A nanobody against a Saccharopolyspora AsnC family protein

Our target is this sequence from a Saccharopolyspora AsnC family protein: MGLQALIGVFAAAGTTREALTALLTEQEEIARAWTTAGSADALALIHARDSDHLEQIILRLQRTKAVVHTRTQILLTELVSRG

Our starting binder is this nanobody, numbered sequentially rather than by an antibody scheme: QVQLQESGGGLVMTGGSLRLSCAVSGRTSSIKIIAWFRQAPGKEREFVSGMHWIDGTTYSADSVKDRFTISRDKTKNTVYLQMNSLKPEDTAVYYCAASSISIDNPSSWENFIMYWGQGTQVTVSS

The two are predicted to dock like this:
């Protein structure tokens, strides 16, 4: 039920892995998060009740000083589930 | 908290051009995407062209991508839609729209639009 999304987090220059981990850990809606070899500094999997909740989560992250911006992919139909 | 004001609509002959403007005011630093949508009489509103604010990446619907160009004036908080080679099927009310969150795929943007302008009428005559 609800929405799943992947939030790409782009952190301010000089943000340490520890600071990024602490910031992401504070967000209860984040189920898992990774650093990436891609463009974002972190990719966070989140669960939201609905689009209004997703908006609130994203805006909360964007207000954090260490976060320069975010980019979100909404996960729609699950095509494969194993395990 | 964010206000959008469209201008530049009007009547134009087939093959002509118009440039629409969207003046953005209020909490402009919160804008992450901005887009043009349009709605013709009896049809559903549809995405026309849009932009990710931070990196300037643009998108256009297939029906307009060779004819319409979205751009911005970085100093004036104004976004433009240059519409060339206009056709009667381009007749619609055009809306400027914005969101404070950045969603990658434009097909989802309408569901997350937080701010809508009043609309400006574009009429393309034969």
């Amino acid at each position: 039920m609800g929405l799943q999304a992947l939030i790409g987090v782009f952190a301010a220059a000089g943000t340490t892995r520890e600071a990024l981990t602490a910031l992401l850990t504070e967000q209860e809606e984040i189920a898992r998060a990774w650093t990436t070899a891609g463009s974002a500094d972190a990719l966070a999997l989140i669960h939201a009740r609905d689009s209004d909740h997703l908006e609130q989560i994203i805006l909360r992250l964007q207000r954090t000083k260490a976060v320069v911006h975010t980019r979100t992919q909404i996960l729609l139909t699950e095509l494969v589930s194993r395990g | 908290q964010v206000q959008l004001q469209e201008s530049g609509g009007g009547l134009v002959m087939t093959g002509g051009s118009l440039r629409l403007s969207c003046a953005v005011s209020g909490r402009t630093s919160s804008i992450k995407i901005i887009a043009w949508f349009r709605q013709a009489p009896g049809k559903e509103r549809e995405f026309v062209s849009g932009m990710h604010w931070i990196d300037g990446t643009t998108y256009s619907a297939d029906s307009v991508k060779d004819r319409f160009t979205i751009s911005r004036d970085k100093t004036k908080n104004t976004v433009y839609l240059q519409m060339n080679s206009l056709k009667p099927e381009d007749t619609a009310v055009y809306y400027c729209a914005a969101s404070s969150i950045s969603i990658d795929n434009p097909s989802s943007w309408e569901n997350f639009i937080m701010y809508w302008g009043q609309g400006t009428q574009v009429t393309v005559s034969s």

The target site has a helical side, from Ser51 to Gln62, and a strand side, from His69 to Ile74, with Leu76 in a loop beyond. Every structure and binding effect here is computed, not observed. Each round edits the parent sequence, the best design so far. The starting nanobody has no reliably predicted placement on the target, so we begin without contacts to assign.

Round 1. We start in the binder's CDR3 loop with Ser102Tyr and Ile103Gly, adding a ring and removing the neighbouring side chain. The pair scores below the parent sequence. Placement stays uncertain, so contacts cannot tell us why.

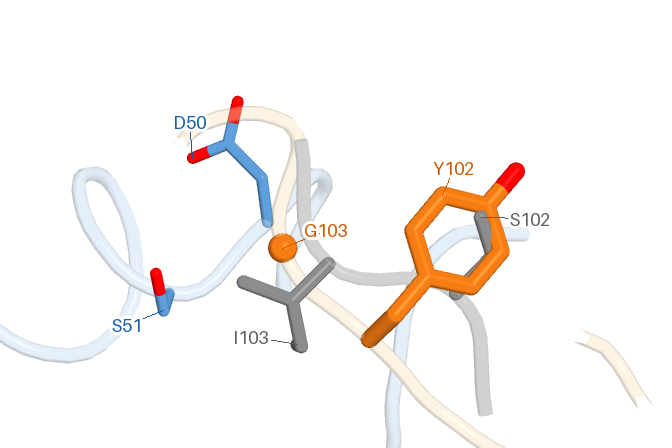
Ser102Tyr and Ile103Gly near target Asp50 and Ser51, with the old binder overlaid on the new pose; old side chains are gray, new ones orange and target residues blue. In every panel, a dashed line is a polar contact in that particular model; the discussion ignores those that don't recur across predictions.

Round 2. Ile103Thr keeps a branched side chain but makes it smaller and polar. Predicted binding is weaker, again with no settled pose.

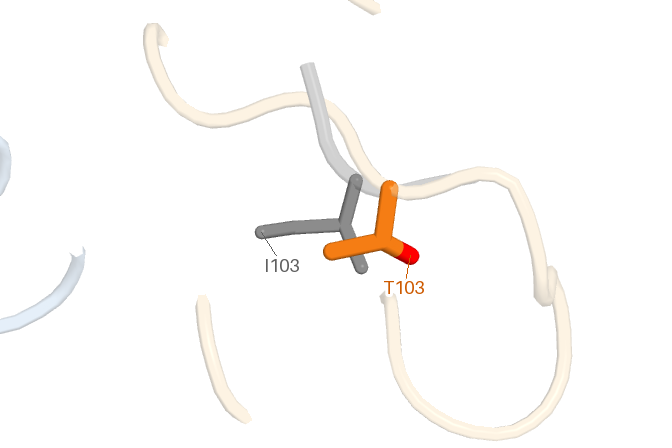
Ile103Thr, old binder overlaid, with no target residue close enough to draw.

Round 3. Ile103Tyr and Asp104Tyr put two aromatic rings in CDR3 and remove a negative charge. The predicted effect is negative. We cannot separate the edits, and the binder remains unplaced.

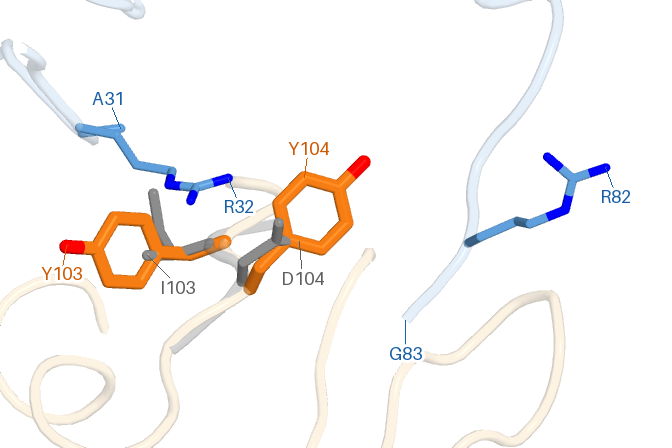
Ile103Tyr and Asp104Tyr, old binder overlaid, near target Ala31, Arg32, Arg82 and Gly83.

Round 4. Asp55Asn neutralizes a charge in the binder's CDR2, while Phe112Ile removes a ring from CDR3. This variant comes out behind in the prediction, without a trustworthy interface to explain it.

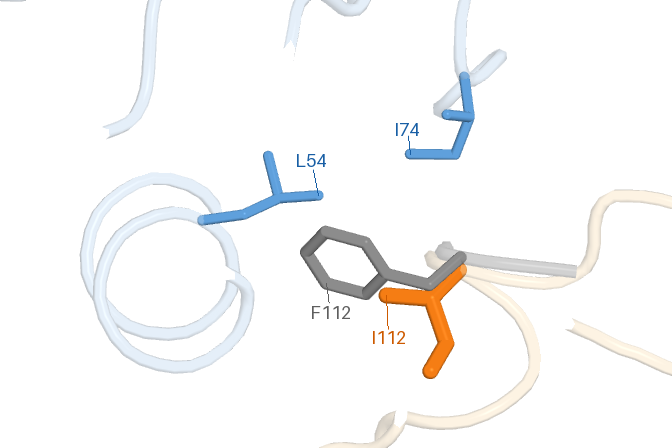
Phe112Ile, old binder overlaid, near target Leu54 and Ile74.

Round 5. Asp104His exchanges an acid for a mostly neutral ring. It is predicted to be deleterious. The lost charge may matter, though no dependable pose supports that reading.

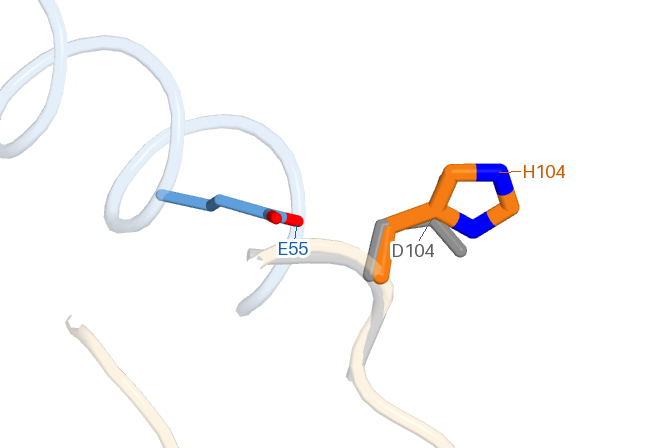
Asp104His, old binder overlaid, near target Glu55.

Round 6. Ser100Ile, Ser102Gln and Ile103Tyr enlarge three CDR3 side chains. Together they score below the parent sequence, and the docking is still unresolved.

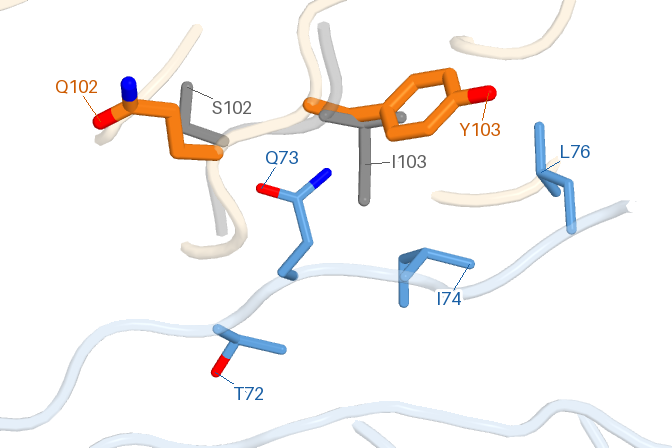
Ser102Gln and Ile103Tyr, old binder overlaid, near target Thr72, Gln73, Ile74 and Leu76.

Round 7. Now we take Ser100Ile alone, a hydrophobic side chain for a small polar one. Predicted binding is weaker, so this edit is unfavorable even by itself, for reasons the uncertain pose leaves open.

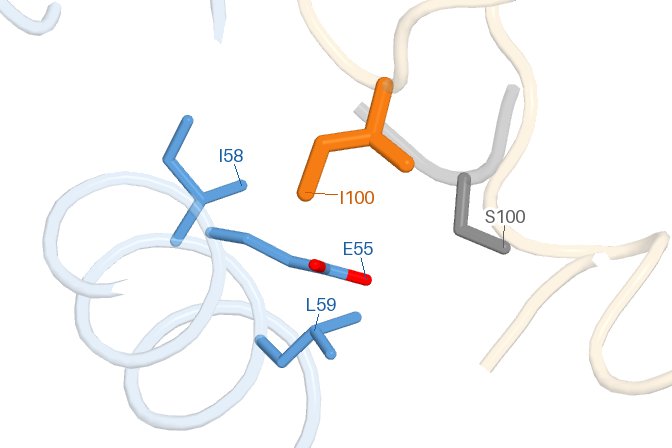
Ser100Ile near target Glu55, Ile58 and Leu59.

Round 8. Ile101Tyr replaces a branched hydrocarbon with a larger, hydroxyl-bearing ring. The predicted effect is negative, and no clear binding mode emerges.

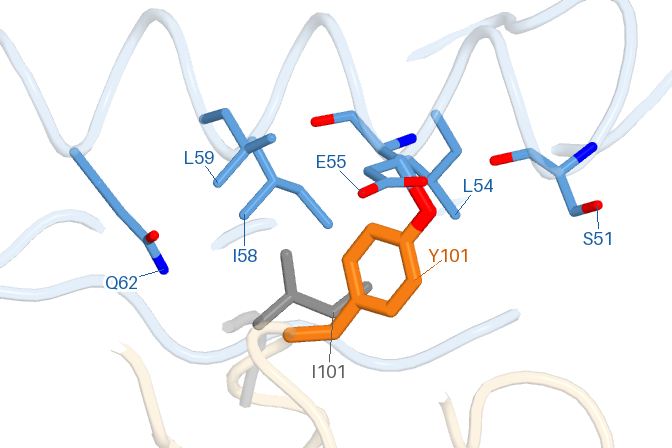
Ile101Tyr near target Leu54, Glu55, Ile58 and Leu59.

Round 9. Asp104Glu lengthens the side chain and keeps its charge. It is predicted to be neutral, and the parent sequence stays. Placement remains doubtful, but the contrast with histidine suggests that an acid suits this position.

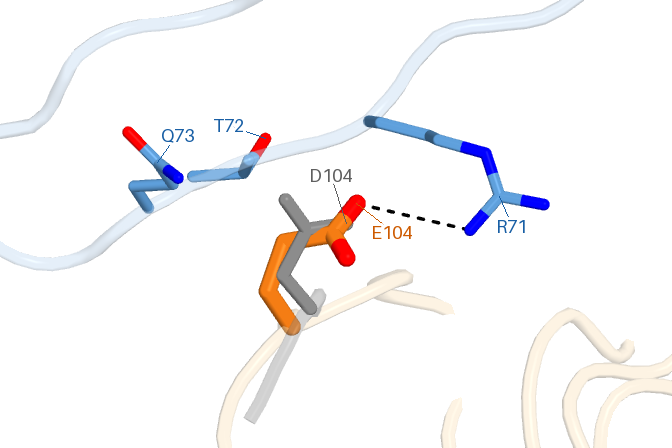
Asp104Glu near target Arg71, Thr72 and Gln73.

Round 10. Ile101Phe adds a ring, and Ser102Ala removes a hydroxyl. The pair comes out behind in the prediction, still without a firm pose. Both variants with a ring at 101 have lost ground, so bulk may be unwelcome there.

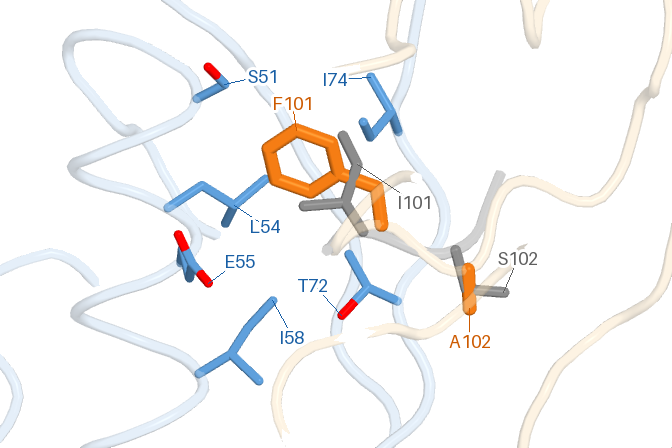
Ile101Phe and Ser102Ala, old binder overlaid, near target Leu54, Glu55, Ile58, Thr72 and Ile74.

Round 11. Met114Arg puts a positive charge late in CDR3, where methionine has no assignable partner. Predicted binding is far stronger, and this becomes the parent sequence. We now have a credible pose, in which Arg114 forms salt bridges with target Asp52 and Glu55 and rests against Glu55. Matching this acidic patch probably anchors the loop, as neutral methionine could not.

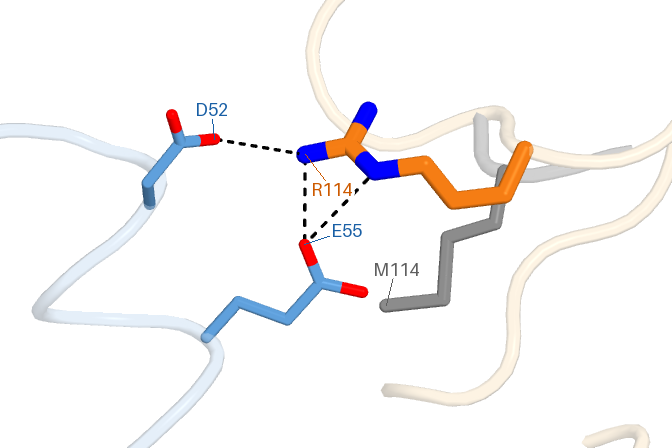
Met114Arg with target Asp52 and Glu55.

Round 12. The edits are Asp104Glu and Ser107Ala. Binder Asp104 lies against target Arg71 and Gln73, with a salt bridge to Arg71 and a backbone-to-backbone hydrogen bond to Thr72; Ser107 has no lasting contact. The variant scores about level, and we keep the parent sequence. Glu104 preserves all those interactions and Ala107 gains none, which plausibly explains the tie.

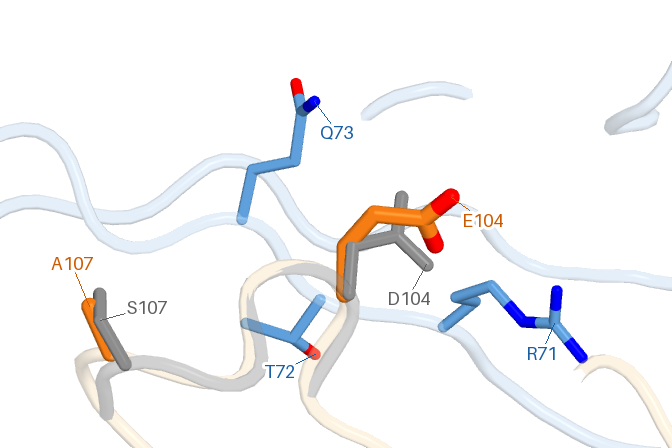
Asp104Glu and Ser107Ala, with target Arg71, Thr72 and Gln73.

Round 13. We try Ser102Leu, Phe112Leu and Arg114Leu. Binder Ser102 hydrogen-bonds to target Thr72 through their backbones, Phe112 sits against Ser51, Leu54 and Ile74, and Arg114 pairs with Asp52 and Glu55. The predicted effect is strongly negative, and the pose becomes unreliable. Losing the Arg114 salt bridges is a likely cause, given round 11, though the other edits may contribute.

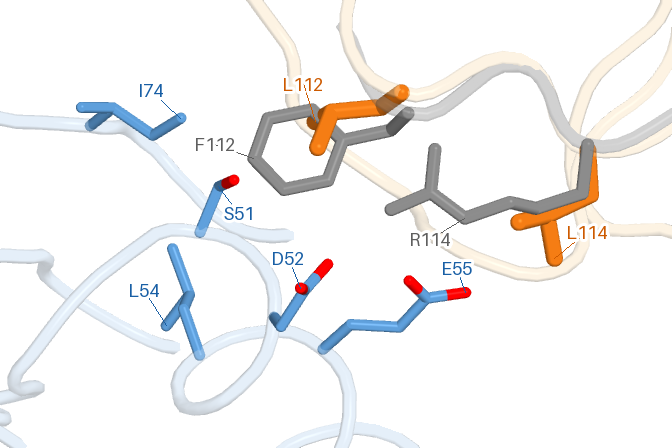
Phe112Leu and Arg114Leu laid onto the earlier pose, with target Ser51, Asp52, Leu54, Glu55 and Ile74.

Round 14. Next come Ser100Glu, Ser108Phe and Asn111Pro. Binder Ser100 has a backbone hydrogen bond to target Gln62, Ser108 only grazes Ile74, and Asn111 has no persistent partner. The trio scores above the parent sequence and is carried forward. Glu100 keeps the hydrogen bond, Phe108 covers target Ile74 and Leu76, and Pro111 brushes Ser51. Burying that hydrophobic surface is a plausible source of the gain, but no edit is tested alone.

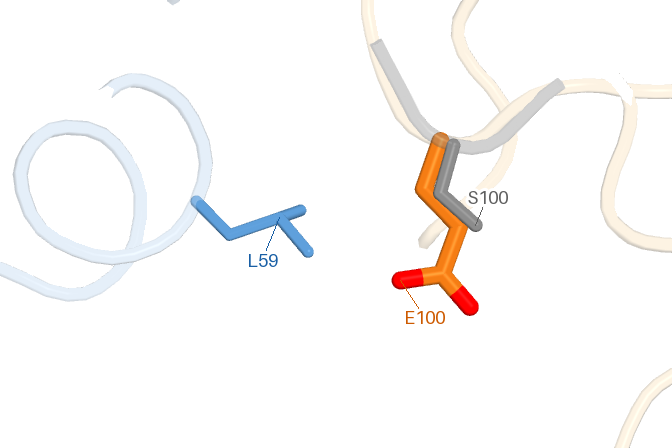
Ser100Glu beside target Leu59.

Round 15. We combine Asp55Phe and Ile103Glu. The binder's Asp55 forms a salt bridge with target Arg71, and its Ile103 nestles against Thr72 and Ile74. The variant comes out far behind in the prediction, with no dependable pose. Removing an ion pair and putting a charge against hydrophobic Ile74 could both be costly.

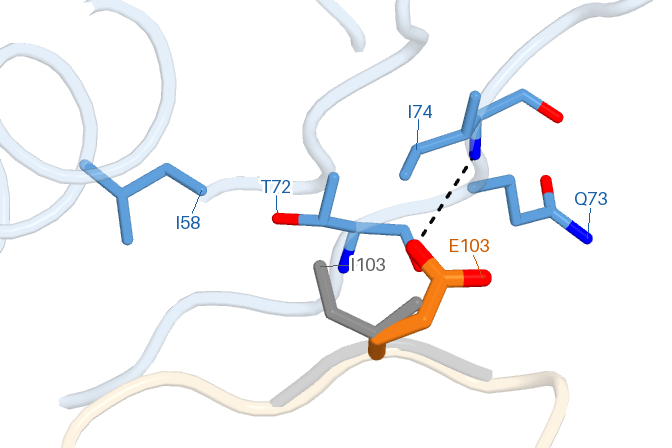
Ile103Glu near target Ile58, Thr72, Gln73 and Ile74.

Round 16. The edits are Glu100Arg and Ser102Leu. Binder Glu100 has its backbone hydrogen bond to target Gln62, while Ser102 touches Arg71 and bonds to the Thr72 backbone. The pair is predicted to be beneficial and enters the parent sequence. Arg100 keeps its hydrogen bond, adds a salt bridge to target Glu55 and lies along Leu59; Leu102 retains serine's contacts. The new charge pairing may outweigh Arg100's closeness to positively charged target Arg63 and the loss of packing by binder His52 on Arg71 and binder Phe112 on Glu55. Neither edit is isolated, however.

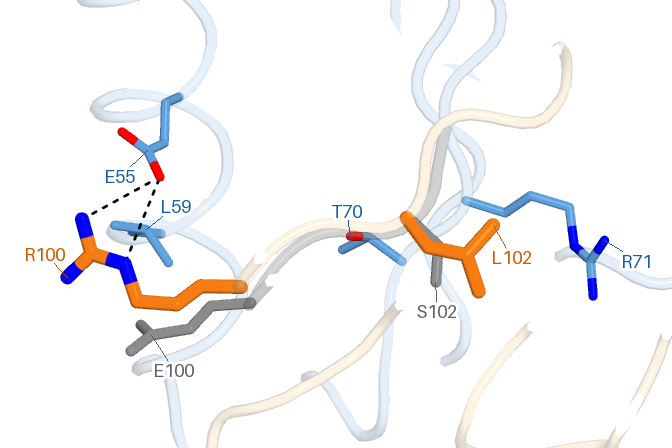
Glu100Arg and Ser102Leu with target Glu55, Leu59, Thr70 and Arg71.

Round 17. His52Phe changes a binder CDR2 residue that now makes only glancing contact with target Arg71. Predicted binding is stronger, and we keep the edit. Phe52 packs against Arg71, probably because its larger, less polar ring better suits the arginine's long side chain and flat charged tip.

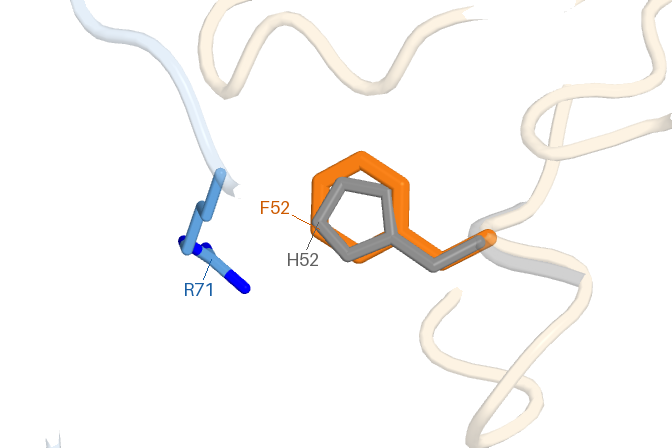
His52Phe with target Arg71.

The best design carries His52Phe, Ser100Arg, Ser102Leu, Ser108Phe, Asn111Pro and Met114Arg. It scores far above the start, with a confidently predicted interface.

Its sequence is: QVQLQESGGGLVMTGGSLRLSCAVSGRTSSIKIIAWFRQAPGKEREFVSGMFWIDGTTYSADSVKDRFTISRDKTKNTVYLQMNSLKPEDTAVYYCAASRILIDNPSFWEPFIRYWGQGTQVTVSS

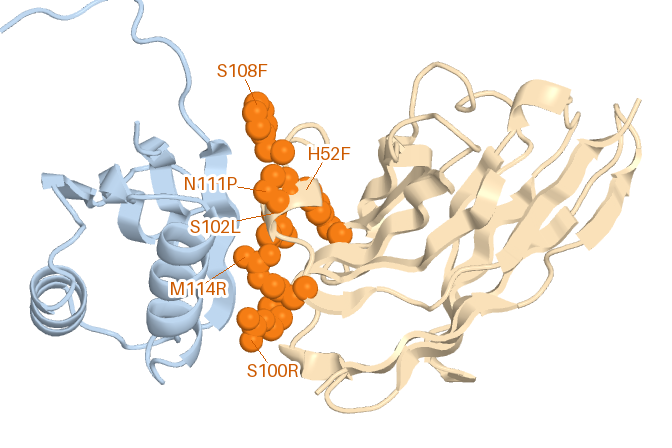
The final complex, with the target pale blue, the binder pale orange and side chains that differ from the start as orange spheres.

So what does this target want? The predictions favor positive charge facing its acidic helical patch. Binder Arg114, pairing with target Asp52 and Glu55, has the clearest support, and binder Arg100 also reaches Glu55.

They also favor hydrophobic side chains across helix and strand. Binder Ile101 meets target Glu55, Ile58 and Leu59, and binder Ile103 meets Thr72 and Ile74. The binder's Phe108 covers Ile74 and Leu76, and its Phe112 covers Ser51, Leu54 and Ile74.

Along the strand, the model favors backbone hydrogen bonds from binder positions 102 and 104 to target Thr72. Binder Phe52 and Leu102 rest on target Arg71, and binder Ile54 on His69. Either acid serves at 104, although its salt bridge to Arg71 is absent from the final model.

The predictions argue against giving up binder Arg114, placing isoleucine at 100, histidine at 104 or a ring at 101, and replacing Ile103. Variants that change binder Asp55 or Phe112 also fall behind, but those edits always come with others, so that warning is less certain.